# A nanobody against a Pseudomonas cupin domain-containing protein

The target is a cupin domain-containing protein from Pseudomonas: MSGLTFFKLSDPGIGETGAPAADRLVEGAPTWTTWQLDQQSDRNVATGIWEVTPGAYRSVKGTTWEYCHILSGVSELIEDGQLPRRIQAGDSFVMKPGFTGVWKVLETTRKVWVTVEQQE

The starting nanobody, numbered sequentially along its chain, is: QVQLQESGGGLVQAGGSLRLSCATSTHDSSIYALAWFRQAPGKEREFVAVLNLVRGSTDYANSVKNRFTISRDNAKNTVYLQMNSLKPEDTAVYYCAALVEGDRPRDGYATVNWGQGTQVTVSS

Here is the predicted structure of the unmutated complex.
Amino acid sequence: MSGLTFFKLSDPGIGETGAPAADRLVEGAPTWTTWQLDQQSDRNVATGIWEVTPGAYRSVKGTTWEYCHILSGVSELIEDGQLPRRIQAGDSFVMKPGFTGVWKVLETTRKVWVTVEQQE
Amino acid sequence: QVQLQESGGGLVQAGGSLRLSCATSTHDSSIYALAWFRQAPGKEREFVAVLNLVRGSTDYANSVKNRFTISRDNAKNTVYLQMNSLKPEDTAVYYCAALVEGDRPRDGYATVNWGQGTQVTVSS
Repeated sequence: MSGLTFFKLSDPGIGETGAPAADRLVEGAPTWTTWQLDQQSDRNVATGIWEVTPGAYRSVKGTTWEYCHILSGVSELIEDGQLPRRIQAGDSFVMKPGFTGVWKVLETTRKVWVTVEQQE
Repeated sequence: QVQLQESGGGLVQAGGSLRLSCATSTHDSSIYALAWFRQAPGKEREFVAVLNLVRGSTDYANSVKNRFTISRDNAKNTVYLQMNSLKPEDTAVYYCAALVEGDRPRDGYATVNWGQGTQVTVSS
């Protein structure tokens, strides 16, 4: 058994499609695909790829700590009460537990992500 | 699962008009938005228009504003896309989509149900 999981960025396989919930839709009709490529359930850790089409939605992290690295596209992150921050290919950031804001997708955006869920 | 059936595609000259229809299932009250997308050969599927059923509002891609209108006939469970002043750049397969509330809202998750698509071709 390999101790490695590799991400196939050009062909990640069949992903799970989704969209913002009704109370989180801000603009347009953004839709996304999530590929969960590895998971450590006993440590509440998961990682994978995510891609979203243009539009805007409210992002609420609750108990999730999430590291993101942007592979392609252009978006803005607009934390409640803050000025917009542009994000694009090559950028990395963390959305901490309790984050609330708007993710505005200007060009289809793809990221690698790592989530850690805090126990409640 | 919501079933979607598009119709009304075809060939039209530049400057012309076309009306697309999408029949929706009568049994899924969890639909909160109905949308149109399009995909031209070699391009990504792109947003065209959305009708937000919760707020009663509409939104459009900049490239189609003031030319396209999304509407719904509640009695027929049908959503329409009226396309006026068509350009060759509007040539694409047009897809109807239903945004359906998921079972766990904690992550902002909803599902998307897609129709089969209808071809629109705009000749110059």

All structures and binding changes here come from computational prediction, not measurement.

## CDR2 and CDR3 along the target's strand and loop

The first mutant has tyrosine in place of the binder's Asp59, a CDR2 residue that hydrogen-bonds to the backbone of target Gly28 and sits near the like-charged Glu27. Should the binder carry it, predicted affinity falls sharply. No reliable pose emerges; losing the hydrogen bond may cost more than relieving the repulsion gains.

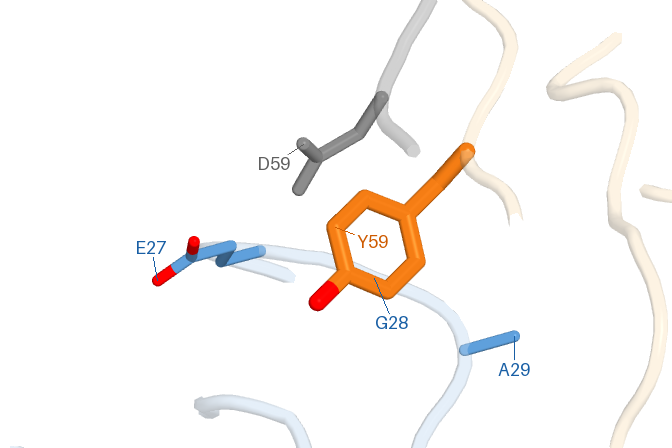
Tyrosine in place of Asp59 near target Glu27, Gly28 and Ala29, with the old side chain gray, the new one orange and target residues blue. The close-ups each come from a single predicted structure, whose polar contacts are dashed; a bond that most other predictions lack is treated as absent in the text.

Next is tyrosine in place of Glu101 in CDR3, which hydrogen-bonds to the backbone of target Ala22. In the parent, still the starting design, this shifts predicted binding very unfavorably. The complex cannot be placed with confidence, perhaps because a large ring suits this polar contact poorly.

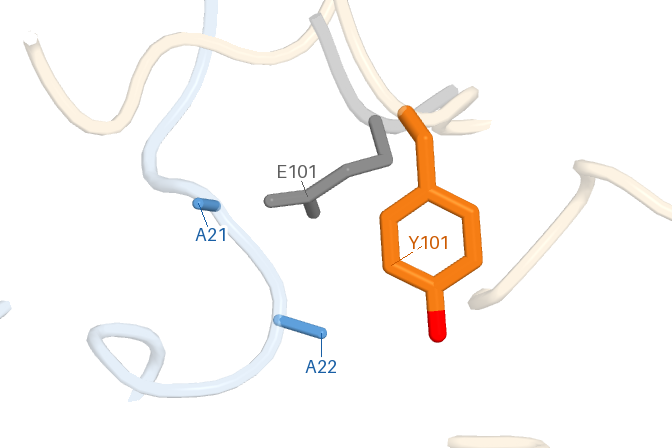
Tyrosine in place of Glu101, beside target Ala21 and Ala22.

Also in CDR3, Leu99 rests against target Ala19. Relative to the parent, a mutant with tyrosine there is predicted to bind far better, and it becomes the new parent. Tyr99 keeps Ala19, reaches target Ala29 and Thr31, and hydrogen-bonds to the Ala29 backbone, while binder Arg55 gains a bond to the backbone of target Val26. Tyrosine seems to bridge strand and loop, adding both packing and a polar anchor.

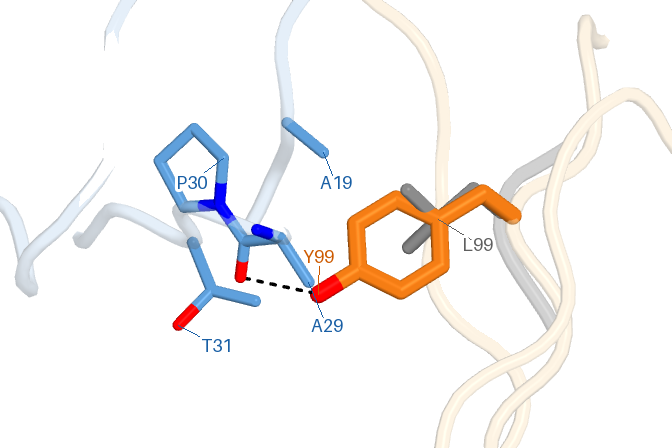
Tyrosine in place of Leu99, with target Ala19, Ala29, Pro30 and Thr31.

Now tyrosine goes in place of Val50, which lies in CDR2 against target Gly28 and Ala29. What this does to modelled binding is weaken it greatly. The pose becomes uncertain; the target loop plausibly lies too close to admit a ring.

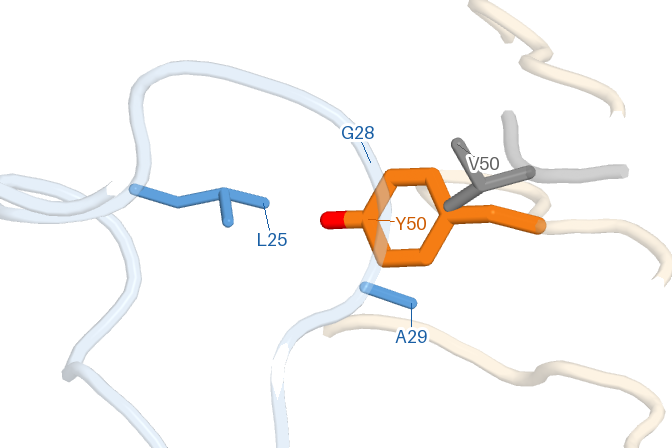
Tyrosine in place of Val50, near target Leu25, Gly28 and Ala29.

Lysine in place of Val112 alters a CDR3 residue that only grazes target Gly18, Ala19 and Thr31. Relative to the parent, it greatly weakens the predicted association. There is no trustworthy pose to inspect, but a long, charged side chain may be awkward against this uncharged patch.

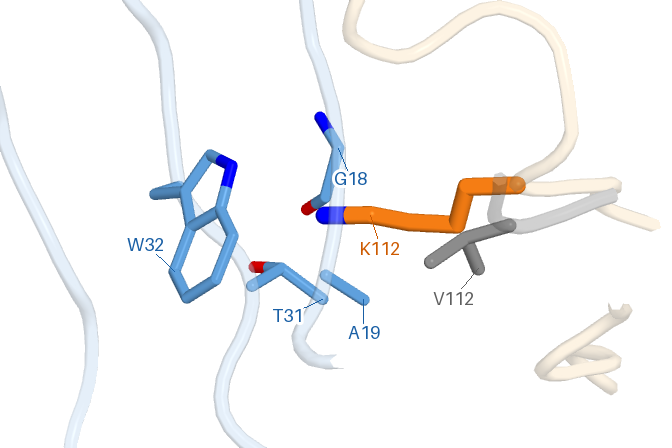
Lysine in place of Val112, laid onto the parent's pose by target Gly18, Ala19, Thr31 and Trp32.

## Around the short helix and target Trp32

The next mutant combines asparagine in place of Tyr32 with lysine in place of Arg106. In CDR1, Tyr32 hydrogen-bonds to the backbone of target Pro20 and packs against Ala21, Ala22 and Leu25; Arg106 in CDR3 has no lasting contact. Should the binder carry both, its expected affinity rises, and both are kept.

Asn32 only brushes target Ala22, and Lys106 makes no steady contact. But binder Asn52 and Val54 now settle against Ala22, Asn52 bonding to its backbone, and binder Asp59 is no longer near Glu27. The Val50 contact with target Gly28 and the Arg55 bond to target Val26 disappear. Removing the ring may let CDR2 approach the helix, though neither mutation is tested alone.

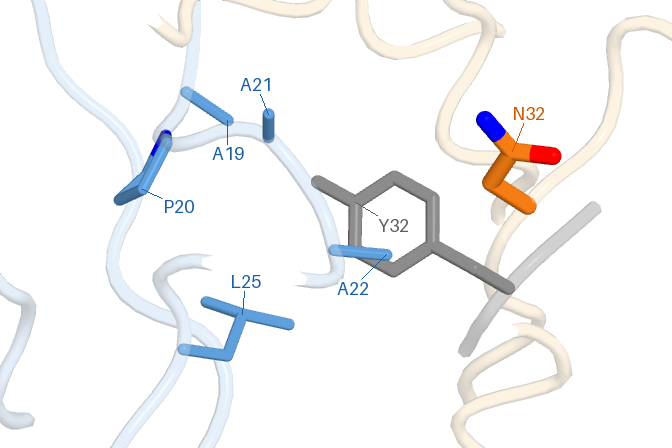
Asparagine in place of Tyr32, with target Ala19 through Ala22 and Leu25.

Phenylalanine in place of Val54 changes one of those CDR2 contacts with target Ala22. Placed in the parent, it leaves predicted binding about where it was and is not kept. The ring also reaches target Asp23, but binder Asn52 stops packing on Ala22, so gain and loss may cancel.

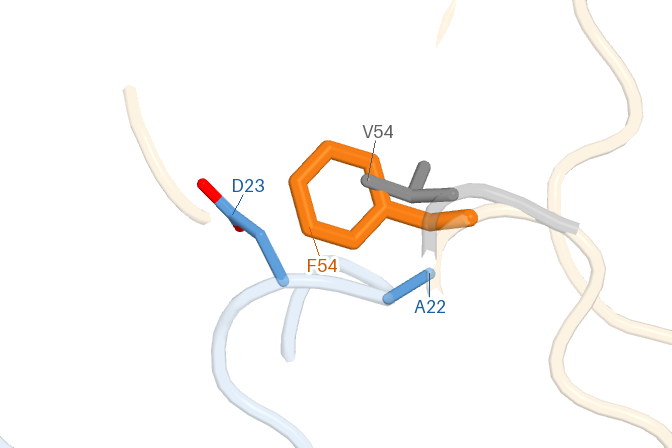
Phenylalanine in place of Val54, beside target Ala22 and Asp23.

In CDR3, Tyr109 leans on target Trp32. With isoleucine in its place, the mutant is expected to bind about the same, and the parent stands. Ile109 still meets Trp32, and binder Tyr99 gains a bond to the backbone of target Pro30. An aromatic ring appears unnecessary here.

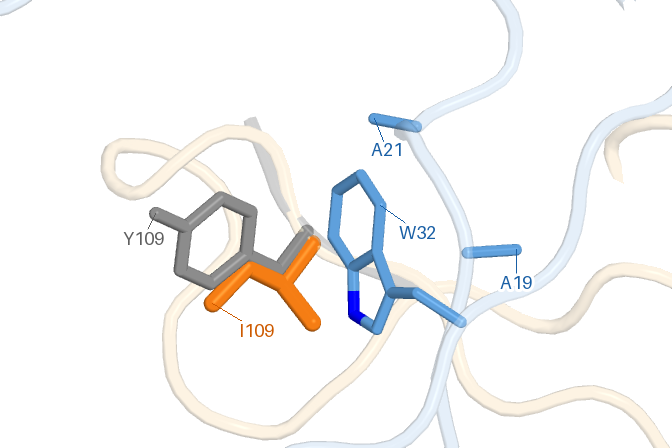
Isoleucine in place of Tyr109, near target Ala19, Ala21 and Trp32.

Phenylalanine in place of Asp107 changes a CDR3 residue in faint contact with target Arg24. Its computed effect is to leave binding essentially as is, so it is set aside. The ring's contact is just as faint, suggesting a peripheral position.

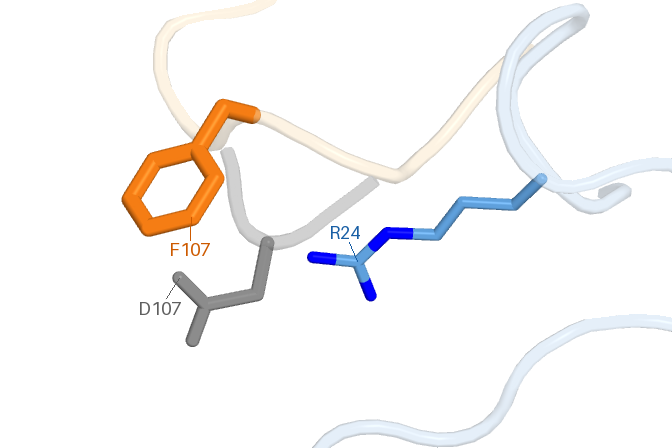
Phenylalanine in place of Asp107 by target Arg24, with the old binder laid onto the new pose.

## The loop from target Leu25 to Thr31

Aspartate in place of Asn32, which skims target Ala22, comes together with tryptophan in place of Val50, which packs on target Ala29. Relative to the parent, the pair greatly weakens the modelled association and leaves no dependable pose. Crowding at position 50 would echo the tyrosine result, but the new charge may also contribute.

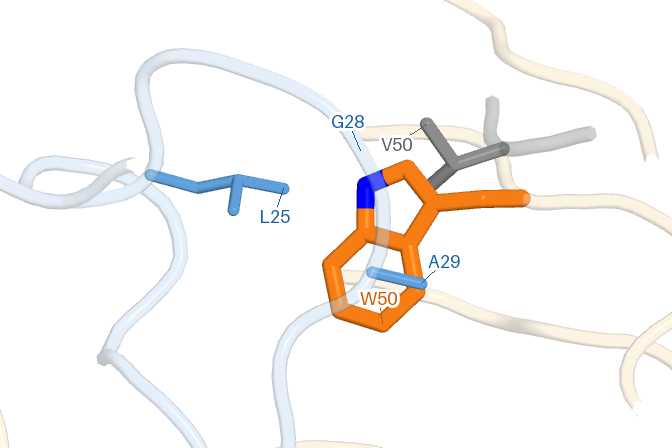
Tryptophan in place of Val50, near target Leu25, Gly28 and Ala29.

Leucine in place of Asp59 revisits the residue bonded to the backbone of target Gly28. Should the binder carry it, predicted affinity drops steeply, again without a credible pose. Since both leucine and tyrosine fare badly, the short, polar side chain and its bond probably matter.

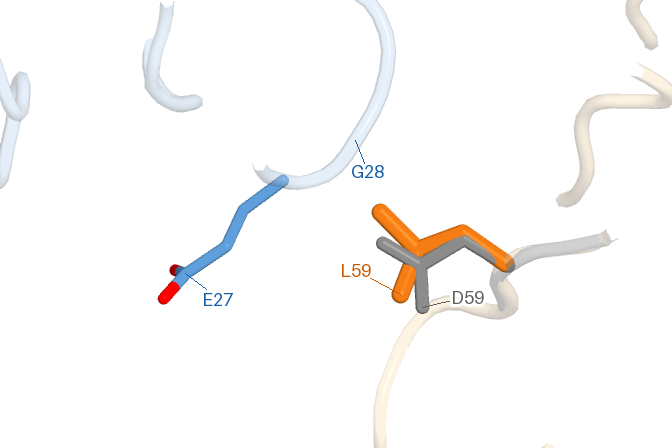
Leucine in place of Asp59, laid onto the parent's pose by target Glu27 and Gly28.

Another mutant has isoleucine in place of Arg55 and arginine in place of Tyr99. In this parent, Arg55 hydrogen-bonds to the backbone of target Leu25, while Tyr99 covers target Ala19, Leu25 and Ala29 and bonds to the Ala29 backbone. Together the mutations shift computed binding very unfavorably. The pose is unresolved, and disturbing either anchor could be responsible.

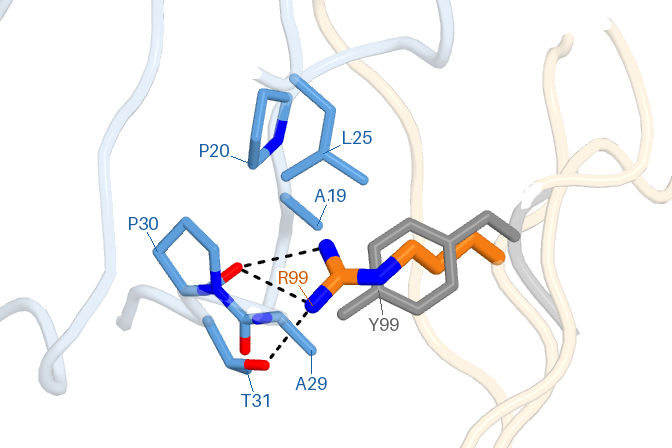
Arginine in place of Tyr99, with target Ala19, Pro20, Leu25, Ala29, Pro30 and Thr31.

## The stretch from target Ala19 to Arg24

Asparagine in place of Glu101 shortens a residue that packs on target Ala21 and bonds to the Ala22 backbone. This mutant is predicted to bind better than the parent, and replaces it. Asn101 retains those contacts and adds a hydrogen bond to target Asp23. Binder Tyr99 also bonds to the backbone of target Pro30, and the backbone of binder Lys106 to target Arg24. A compact, neutral amide likely suits the acidic Asp23 better than glutamate does, without tyrosine's bulk.

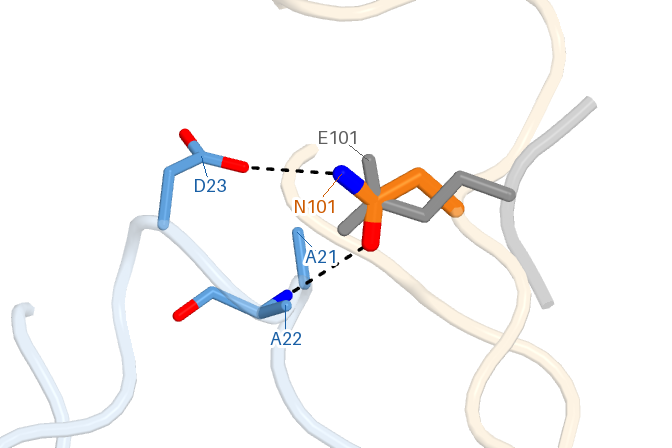
Asparagine in place of Glu101, beside target Ala21, Ala22 and Asp23.

Methionine in place of Tyr109 returns to the contact with target Trp32. The prediction is that it leaves binding much as is, and the parent stays. Met109 lightly touches target Ala19, Pro20, Ala21 and Trp32; the position seems to accept varied hydrophobic side chains.

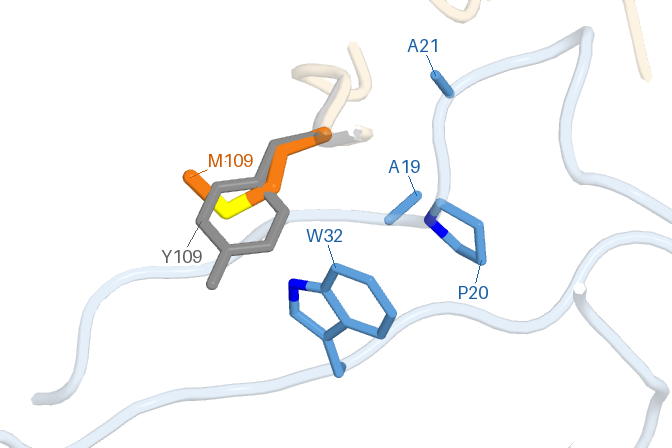
Methionine in place of Tyr109, with target Ala19, Pro20, Ala21 and Trp32.

Leucine in place of Val54, now resting on target Asp23, is paired with glycine in place of Ala110, whose backbone bonds to that of target Ala19. Relative to the parent, this greatly weakens the predicted association. Gly110 keeps the backbone bond, and binder Leu54 and Asn32 pack on target Ala22. However, Asn101 loses its bond to target Asp23, and Tyr99 loses target Leu25 and Pro30. Glycine may loosen CDR3, especially as phenylalanine was tolerated at 54, but neither mutation is isolated.

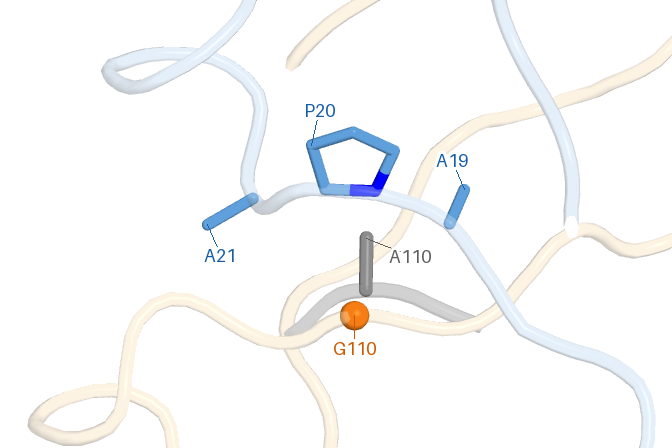
Glycine in place of Ala110, opposite target Ala19, Pro20 and Ala21.

Tyrosine in place of Asn32 and arginine in place of Lys106 restore two starting residues. Asn32 just reaches target Ala22, and the Lys106 backbone bonds to target Arg24. Should the binder carry both, its expected affinity falls sharply. Tyr32 regains its original contacts, but Arg106 only grazes Arg24. Binder Asn52 loses its bond to target Ala22, Val54 leaves target Asp23, and Asp59 is back near target Glu27. This fits the idea that the ring holds CDR2 off the helix, though the two mutations remain unseparated.

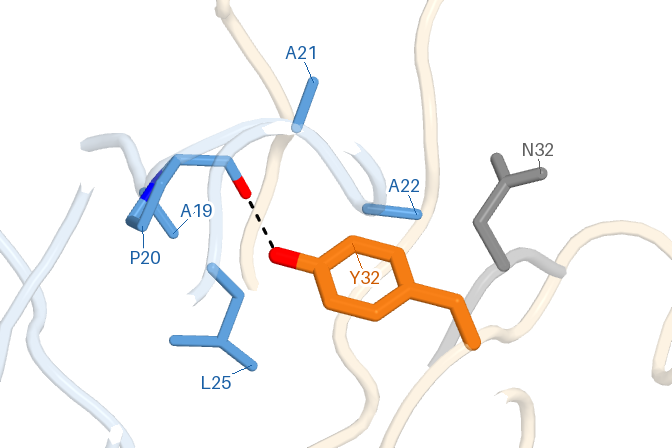
Tyrosine in place of Asn32, with target Ala19 through Ala22 and Leu25.

## What the target wants

The best design carries Asn32, Tyr99, Asn101 and Lys106, has a confidently modelled interface, and is predicted to bind far better than the start: QVQLQESGGGLVQAGGSLRLSCATSTHDSSINALAWFRQAPGKEREFVAVLNLVRGSTDYANSVKNRFTISRDNAKNTVYLQMNSLKPEDTAVYYCAAYVNGDRPKDGYATVNWGQGTQVTVSS

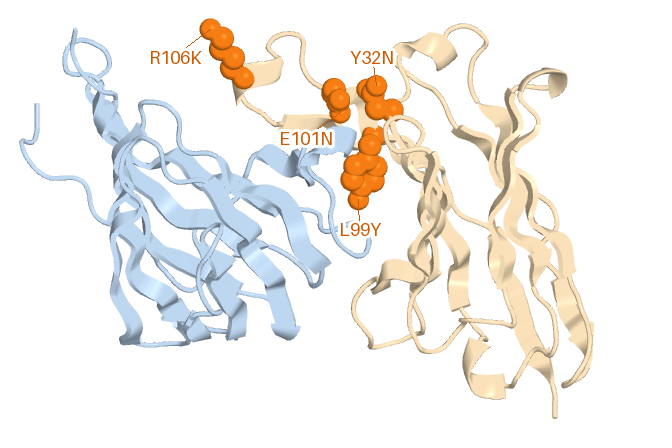
The final complex, target pale blue and binder pale orange, with side chains that differ from the start as orange spheres.

The predictions favor a binder that hydrogen-bonds to the target's exposed backbone from Ala19 to Pro30. In CDR3, they favor tyrosine at 99 to span strand and loop, and a small neutral amide at 101 for target Ala22 and Asp23. The backbones of binder Gly108 and Ala110 pair with target Ala21 and Ala19. In CDR2, Asn52, Arg55 and Asp59 supply polar anchors, while compact Val50 joins framework Phe37 and Phe47 against target Ala29. Asparagine at 32 and lysine at 106 are favored as a pair.

Binder positions 54, 107 and 109 tolerate the single hydrophobic swaps tried, without predicted gain. The models argue against large rings at 50 and 101, tyrosine or leucine at 59, and lysine at 112. They also disfavor replacing Arg55 and Tyr99 together, and combining Leu54 with Gly110.